Client: The target is a YbaK/aminoacyl-tRNA synthetase-associated domain-containing protein from Streptomyces.

Target sequence: MRGHPASEAAKCIVLRVKVDRRTTRHVLAVVPGDRRVDLAAVRALFAARYAGFSDPETAERLARAAPGTVLPFSFDPGLELVADPDVVARPRLYFNAARLDRSLLISGADYERLAKPRIERIAAPAPG

Starting minibinder: MSEFDNHINILKFLKKKSDKSLMKIVLSLLDQLESEYKSDSSKKLTESEEKRFQELRKEILEKM

Backbone model:
Amino acid sequence: MRGHPASEAAKCIVLRVKVDRRTTRHVLAVVPGDRRVDLAAVRALFAARYAGFSDPETAERLARAAPGTVLPFSFDPGLELVADPDVVARPRLYFNAARLDRSLLISGADYERLAKPRIERIAAPAPG
Amino acid sequence: MSEFDNHINILKFLKKKSDKSLMKIVLSLLDQLESEYKSDSSKKLTESEEKRFQELRKEILEKM
């Protein structure tokens, strides 16, 4: 964590959500950095048969970034942006600028206004 | 596509999609990126990249 608590980081993960045999959706999930994505919650949210991580090639194409460099913004209408409420509630939210030494800083409220994510409880509880 | 190009493209997208009330936030992100590039000698911007950065700053300021 680039000089800040993991709880203040925006962890960005591209998910593949198979709603039914004919419908696949891709989600850019944004959760606090010390939390896992709750795949069961994502599956339930979309009433889907399956929710899991996208393959690396699809993730890079849709997010227009290499793994580890994915930012919490979607350029692609085929990549739905979904953020956990605890992300947009953070007074300080850091996200990775990849090969820079430091993360970029924004409030969760400002992130919400810029990115306009769908807000859903998709982060698993933090341990302890 | 370089990491610089990715950063510029994100800021251009945010500038385009955001109304003028949000331009202070977009400008803050641009300033932070610029500061990070200046503090990291391995990521020093070329003259061309610096010009692109300042051009984008002017566009953001004009939208404010």
């Amino acid at each position: 964590m680039r000089g800040h608590p993991a709880s203040e980081a925006a962890k960005c993960i591209v998910l593949r959500v198979k709603v039914d045999r004919r419908t696949t959706r891709h989600v850019l999930a944004v959760v606090p950095g010390d939390r896992r994505v709750d795949l069961a919650a994502v599956r339930a949210l979309f009433a889907a048969r399956y929710a899991g991580f996208s393959d690396p090639e699809t993730a890079e194409r849709l997010a227009r970034a290499a793994p580890g460099t994915v930012l919490p913004f979607s350029f692609d209408p085929g990549l739905e942006l979904v953020a956990d409420p605890d992300v947009v509630a953070r007074p300080r939210l850091y996200f990775n600028a990849a090969r820079l030494d430091r993360s970029l800083l924004i409030s969760g409220a400002d992130y919400e206004r810029l990115a306009k994510p769908r807000i859903e409880r998709i982060a698993a509880p933090a341990p302890g | 596509m370089s990491e610089f190009d990715n950063h510029i493209n994100i800021l251009k997208f945010l500038k385009k999609k955001s109304d003028k009330s949000l331009m202070k936030i977009v400008l803050s992100l641009l300033d932070q990126l610029e500061s990070e590039y200046k503090s990291d000698s391995s990521k020093k911007l070329t003259e061309s990249e610096e010009k692109r950065f300042q051009e984008l700053r002017k566009e953001i300021l004009e939208k404010m």

Consultant: Every structure and binding outcome here is computed, not measured.

Client: What happens with the binder mutations Ile10Val, Gln32Met and Glu36Val?

Consultant: Predicted affinity decreases sharply, and no reliable pose emerges. In the starting design, our reference, Ile10 touches target Leu71, Phe73 and Phe75, Gln32 hydrogen-bonds to target Leu105's backbone, and Glu36 pairs with target Arg102. The replacements shorten the first side chain and remove the others' polar groups, but their effects cannot be separated.

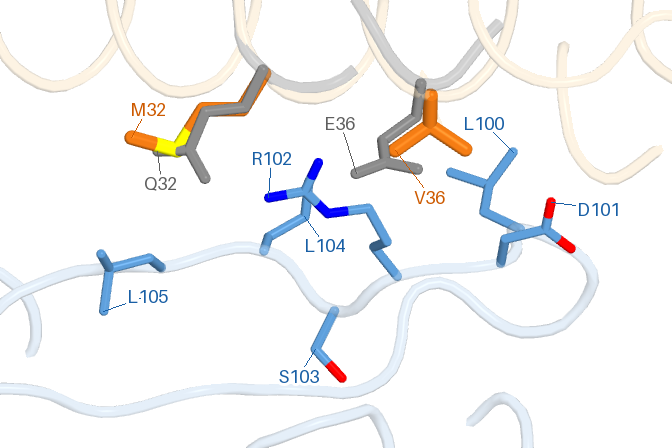
Gln32Met and Glu36Val overlaid on the reference pose, with old side chains gray, new ones orange and target residues, including Arg102 and Leu105, blue. In every panel, a dashed line is a polar contact in that particular model; the text follows the consensus of the predictions, so the two can differ.

Client: And Glu3Asp, Gln32Val and Leu33Val?

Consultant: The predicted effect is strongly negative, with no dependable pose. Shorter side chains may fall short of the original partners: target Arg99 for Glu3, Leu105 for Gln32 and Leu104 for Leu33. Valine also suits helices poorly.

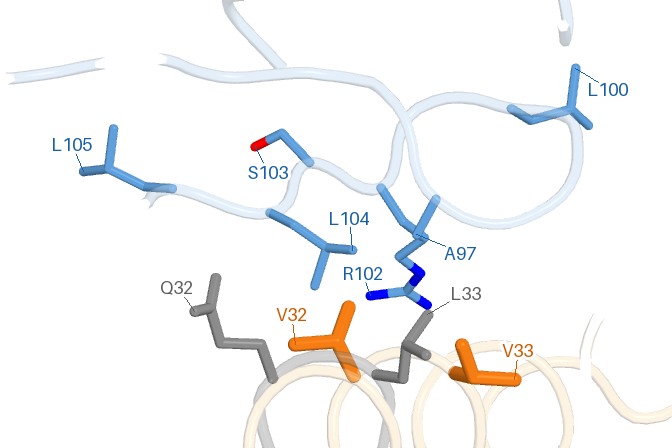
Gln32Val and Leu33Val beside target Leu104 and Leu105.

Client: What about Phe13His, Leu22Tyr and Leu29Arg?

Consultant: They are predicted to diminish binding greatly, leaving the pose uncertain. Phe13 normally rests on target Phe75, Leu22 on Arg113 and Leu114, and Leu29 on Phe95 and Ile106. Putting charge against that last, hydrophobic pair is one plausible cause.

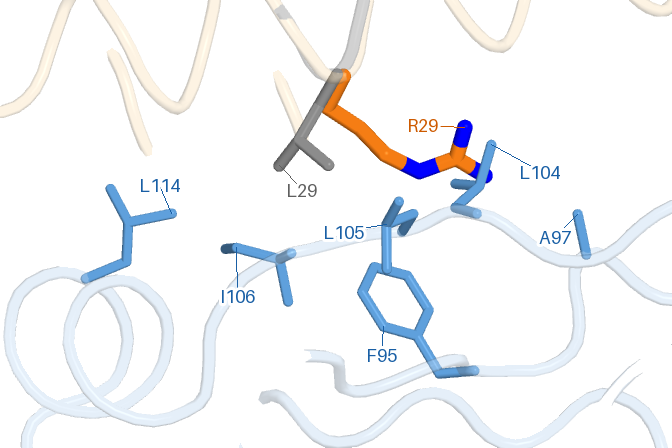
Leu29Arg overlaid on the reference pose near target Phe95 and Ile106.

Client: How do Val26Phe and Lys43Glu fare?

Consultant: Predicted affinity decreases. Glu43 turns a like-charge encounter with target Arg99 into a salt bridge, and Phe26 presses on target Leu114, which valine only grazed. However, binder Ile25 loses Leu114, so the ring may displace useful packing.

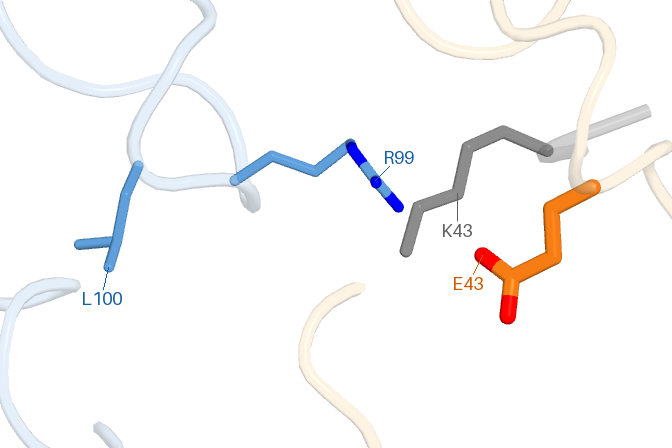
Lys43Glu beside target Arg99 and Leu100.

Client: What of Asn9Thr, Phe13Gln and Leu14Ser?

Consultant: The predicted effect is heavily negative, without a trustworthy pose. Asn9 only brushes target Phe75, but Phe13 covers it, and Leu14 meets target Phe73 and Leu114. Polar replacements probably leave this oily surface poorly covered.

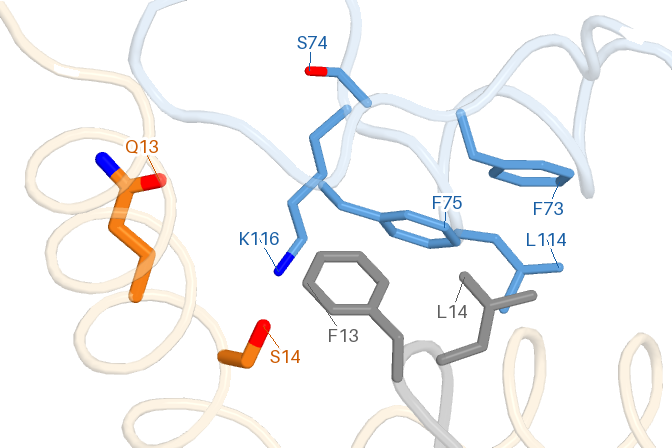
Leu14Ser and Phe13Gln overlaid on the reference pose near target Phe73, Phe75 and Leu114.

Client: And Asn6Phe with His7Tyr?

Consultant: This pair is predicted to boost binding and becomes the reference. Asn6 hardly reached target Arg64, whereas Phe6 lies against Arg64, Ala65 and Leu71. Tyr7 keeps histidine's contact with target Ala97, adds Leu71 and Ala98, and hydrogen-bonds to the backbone of both alanines. Fuller coverage of these loops probably helps, though neither mutation is tested alone.

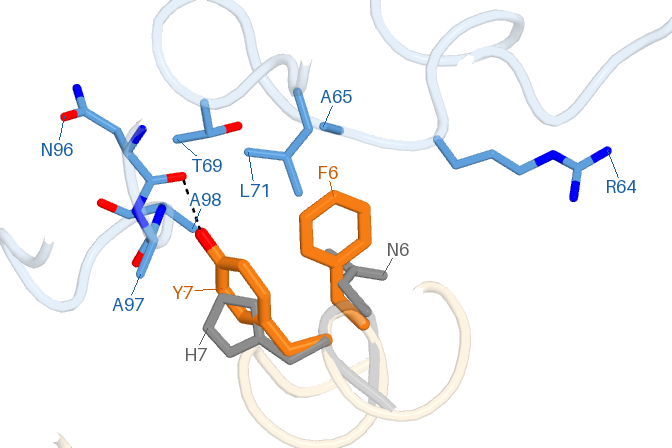
His7Tyr and Asn6Phe among target Arg64, Ala65, Leu71, Ala97 and Ala98.

Client: What do Ser18Thr and Leu22Asn do?

Consultant: Predicted affinity is about unchanged, so the reference stays. Asn22 keeps target Arg113 but gives up Leu114. Thr18 sits closer to that leucine than serine did, and binder Ile25 now meets both residues, perhaps compensating.

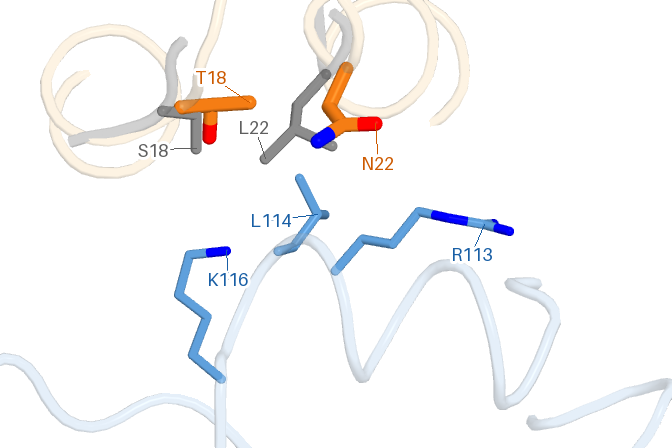
Leu22Asn and Ser18Thr near target Arg113 and Leu114.

Client: And Glu36Gly alone?

Consultant: The predicted effect is neutral, and it is not kept. Glu36's salt bridge and hydrogen bond with target Arg102 vanish, as does binder Asp40's bridge, while binder Phe6 and Tyr7 gain target Arg99. Glu36's charge pair appears dispensable.

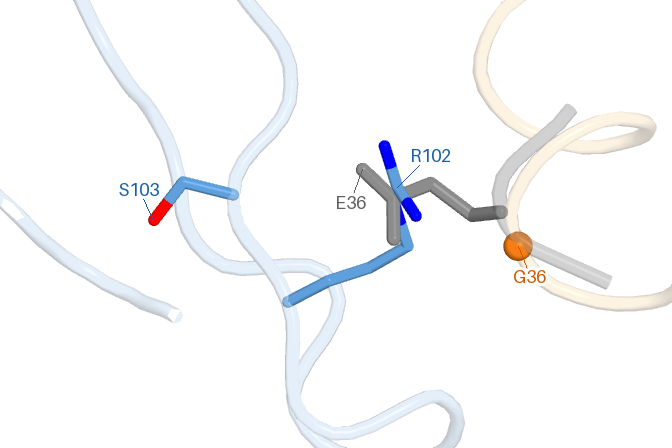
Glu36Gly beside target Arg102 and Ser103.

Client: How about Leu22Phe with Glu36His?

Consultant: Predicted affinity decreases steeply. Phe22 retains target Arg113 but loses Leu114, and His36 touches target Arg102 while both salt bridges to it disappear. Similar losses were tolerated earlier, so the contacts do not explain this; the rings may fit poorly.

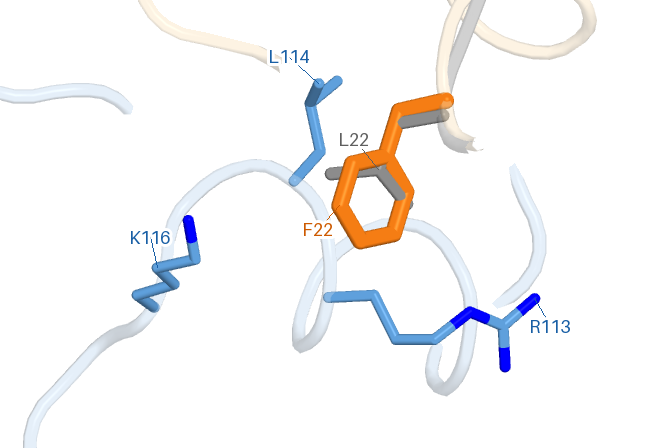
Leu22Phe near target Arg113 and Leu114.

Client: And Leu22Phe, Leu29Pro and Glu36Phe?

Consultant: They are predicted to diminish binding severely, and no credible pose results. Proline could distort the second helix where Leu29 meets target Phe95, although the rings introduced opposite target Arg113 and Arg102 may also contribute.

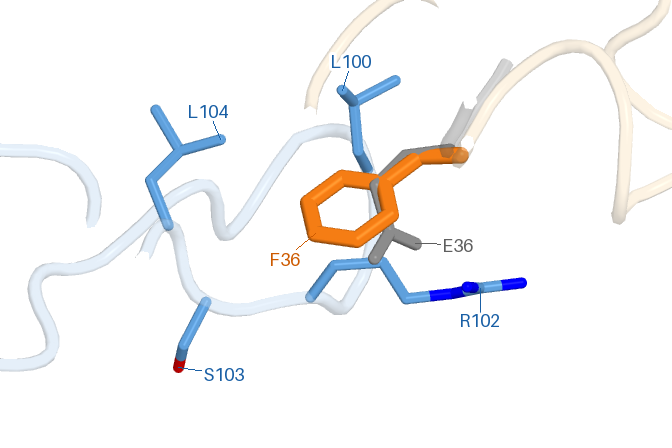
Glu36Phe near target Arg102 and Leu104.

Client: What about Leu29Glu with Glu36Leu?

Consultant: The predicted effect is strongly negative, again without a reliable pose. Since Glu36's bridge to target Arg102 seems expendable, suspicion falls on Glu29, a charge where leucine covered target Phe95.

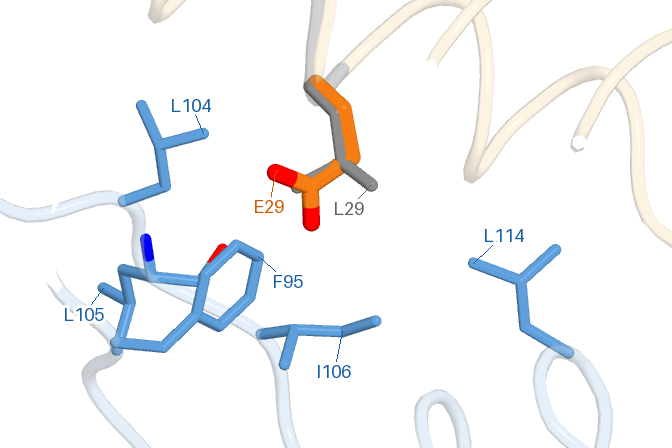
Leu29Glu overlaid on the reference pose near target Phe95 and Ile106.

Client: What does Ile10Met do?

Consultant: Predicted affinity increases, and the mutation joins the reference. Isoleucine was touching target Leu71 and Phe75; methionine holds both and reaches Phe73, although binder Tyr7 slips off Leu71. A longer, flexible side chain likely fits better among these rings.

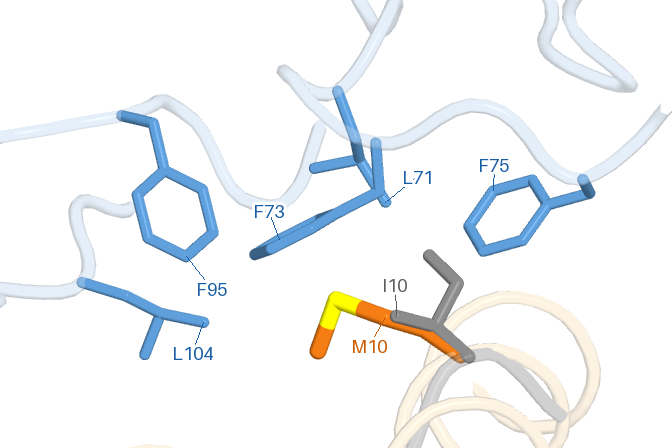
Ile10Met among target Leu71, Phe73 and Phe75.

Client: And Leu22Asp?

Consultant: Predicted binding holds steady, so Leu22 stays. Aspartate trades packing against target Leu114 for a salt bridge with Arg113, apparently an even exchange.

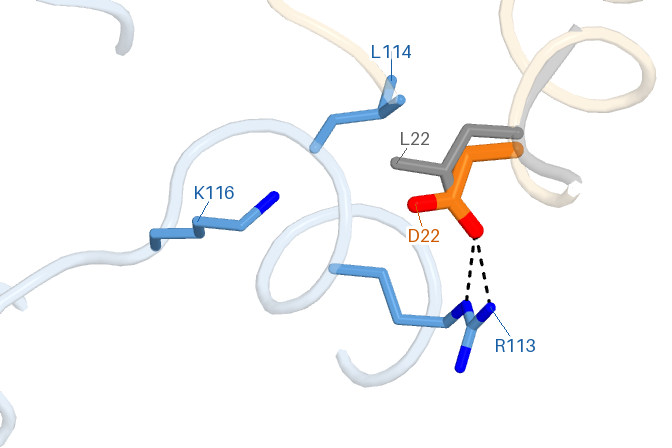
Leu22Asp beside target Arg113 and Leu114.

Client: How do Phe13Leu, Ser21Met and Glu36Asp turn out?

Consultant: Predicted affinity decreases greatly, and the pose is unresolved. Ser21 scarcely met target Arg113, and Glu36's pairing with target Arg102 seems optional. Losing Phe13's ring against target Phe75 is therefore a reasonable suspect, though unproven.

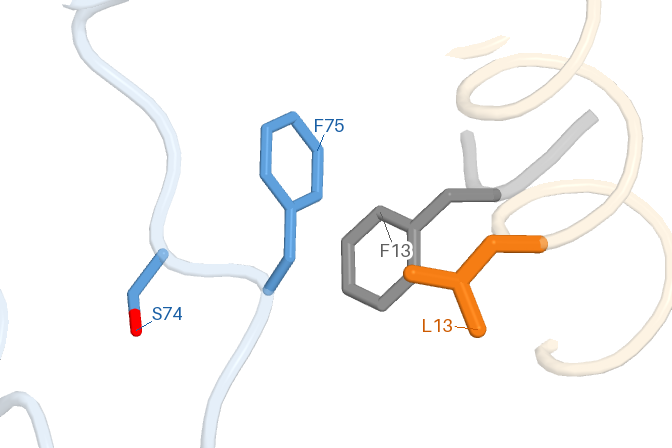
Phe13Leu overlaid on the reference pose beside target Ser74 and Phe75.

Client: What about Phe6Val, Ser21Glu and Glu36Gly?

Consultant: The predicted effect is positive, and all three enter the reference. Val6 keeps phenylalanine's contacts with target Ala65 and Leu71 and adds Ala66 and Thr69. Glu21 has no lasting partner, and Gly36 gives up the bridge to target Arg102. Meanwhile, binder Tyr7 gains target Leu71 and Leu104, and Met10 gains Phe95. The smaller valine may let the first helix settle closer, but the credit belongs to the set.

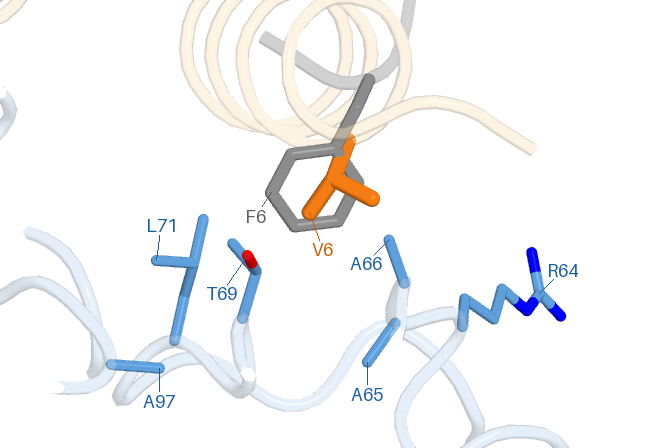
Phe6Val among target Ala65, Ala66, Thr69 and Leu71.

Client: And Ser2Thr, Val6Ile and Ser41Lys?

Consultant: Predicted affinity barely moves, and none is kept. Ile6 retains target Thr69 and Leu71 but loses Ala65 and Ala66, perhaps offset by binder Leu29 and Leu33 meeting target Leu104. Thr2 drops a faint touch on Ala66, and position 41 stays out of steady contact.

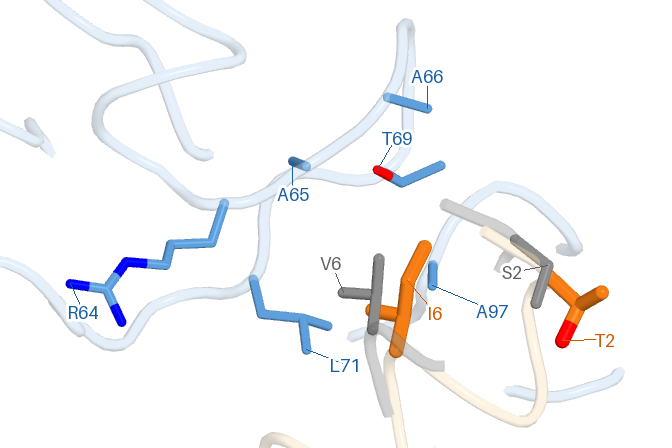
Val6Ile and Ser2Thr near target Ala66, Thr69 and Leu71.

Client: What happens with Met10Ile and Leu22Asp?

Consultant: They are predicted to diminish binding. Ile10 misses target Phe95, Asp22 swaps its packing for a bridge to target Arg113, and binder Glu3 loses its bridge to target Arg99. Leu22Asp alone was neutral earlier, which points to the loss of methionine.

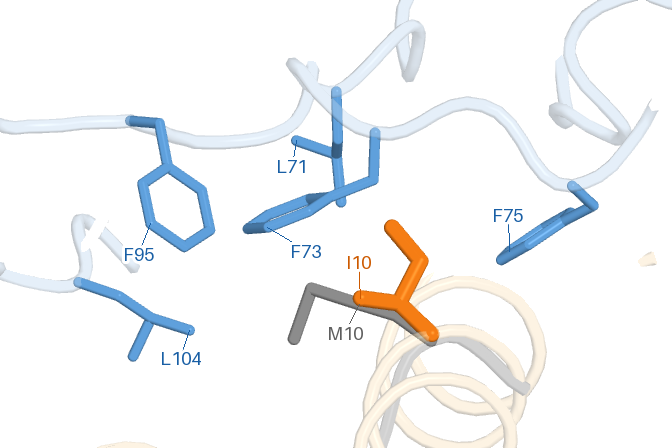
Met10Ile among target Leu71, Phe73, Phe75 and Phe95.

Client: And Lys15Leu, Lys17Asn and Leu22Asp?

Consultant: The predicted effect is negligible, leaving the reference in place. Asp22 pairs with target Arg113 while still touching Leu114. Neither lysine had a steady partner, and of their replacements only Asn17 even grazes the target, at Lys116.

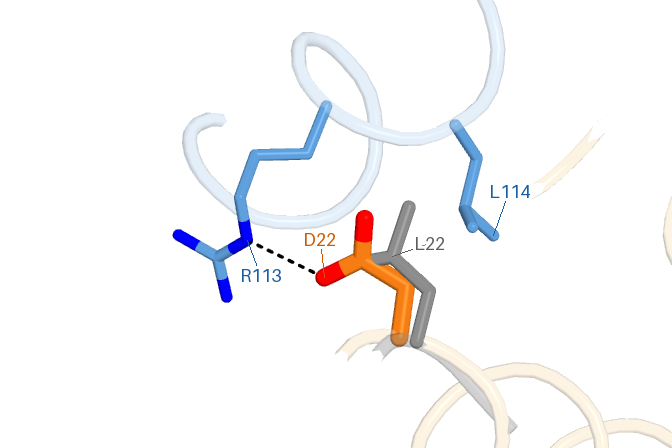
Leu22Asp next to target Arg113 and Leu114.

Client: What about Leu22Asp with Phe53Leu?

Consultant: Predicted affinity stays level, so neither is adopted. Asp22 again pairs with target Arg113 and touches Leu114, while binder Glu3's bridge to target Arg99 lapses. Position 53, in the third helix, makes no lasting target contact with either side chain.

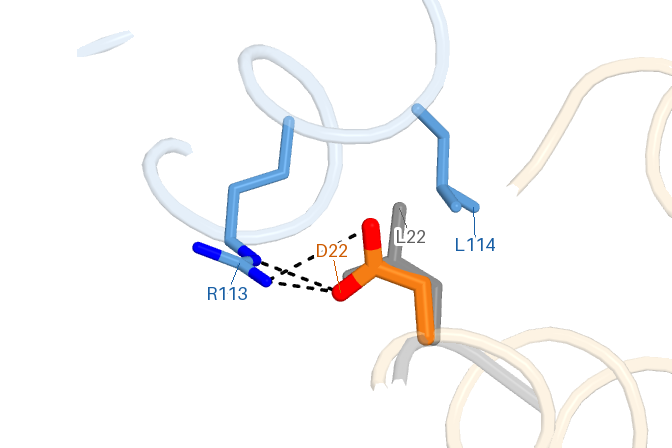
Leu22Asp facing target Arg113 and Leu114.

Client: Which design is best overall?

Consultant: The candidate that added Phe6Val, Ser21Glu and Glu36Gly to His7Tyr and Ile10Met. Its predicted binding is far stronger than the starting design's, and its modelled interface is confident.

Final sequence: MSEFDVYINMLKFLKKKSDKELMKIVLSLLDQLESGYKSDSSKKLTESEEKRFQELRKEILEKM

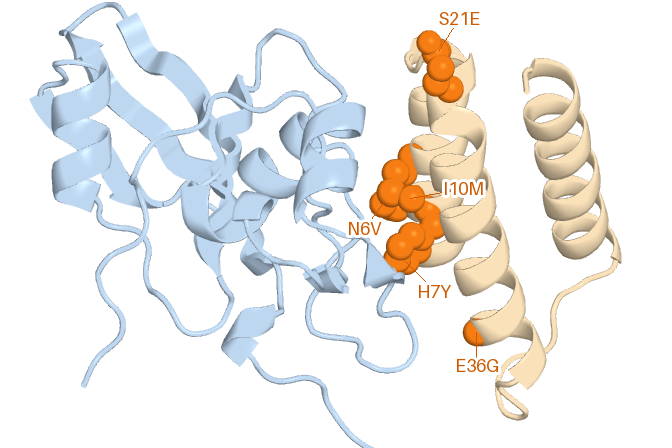
The final complex, with the target pale blue, the binder pale orange and side chains differing from the start as orange spheres.

Client: So what does this target want from a binder?

Consultant: The predictions favor hydrophobic coverage from two helices. On the first, they favor valine or isoleucine at 6 against target Thr69 and Leu71, and tyrosine at 7 for packing and backbone hydrogen bonding, ultimately to target Arg102. Methionine at 10 has the clearest support, reaching target Leu71, Phe73, Phe75 and Phe95. Binder Phe13 and Leu14 complete that patch.

On the second helix, the favored design keeps Ile25 and Leu29 against target Ile106 and its neighbors, with Gln32 bonding to target Leu105's backbone. Position 22 accepts leucine, aspartate or asparagine, and 36 tolerates glycine. Binder Glu3 and Asp40 pair with target Arg99 and Arg102, but adding salt bridges brings no evident predicted gain.

The predictions argue against charge or proline at 29, replacing Phe13, Leu14 or Gln32, and aromatic rings at 22, 26 or 36, although each of these warnings rests on candidates with several mutations.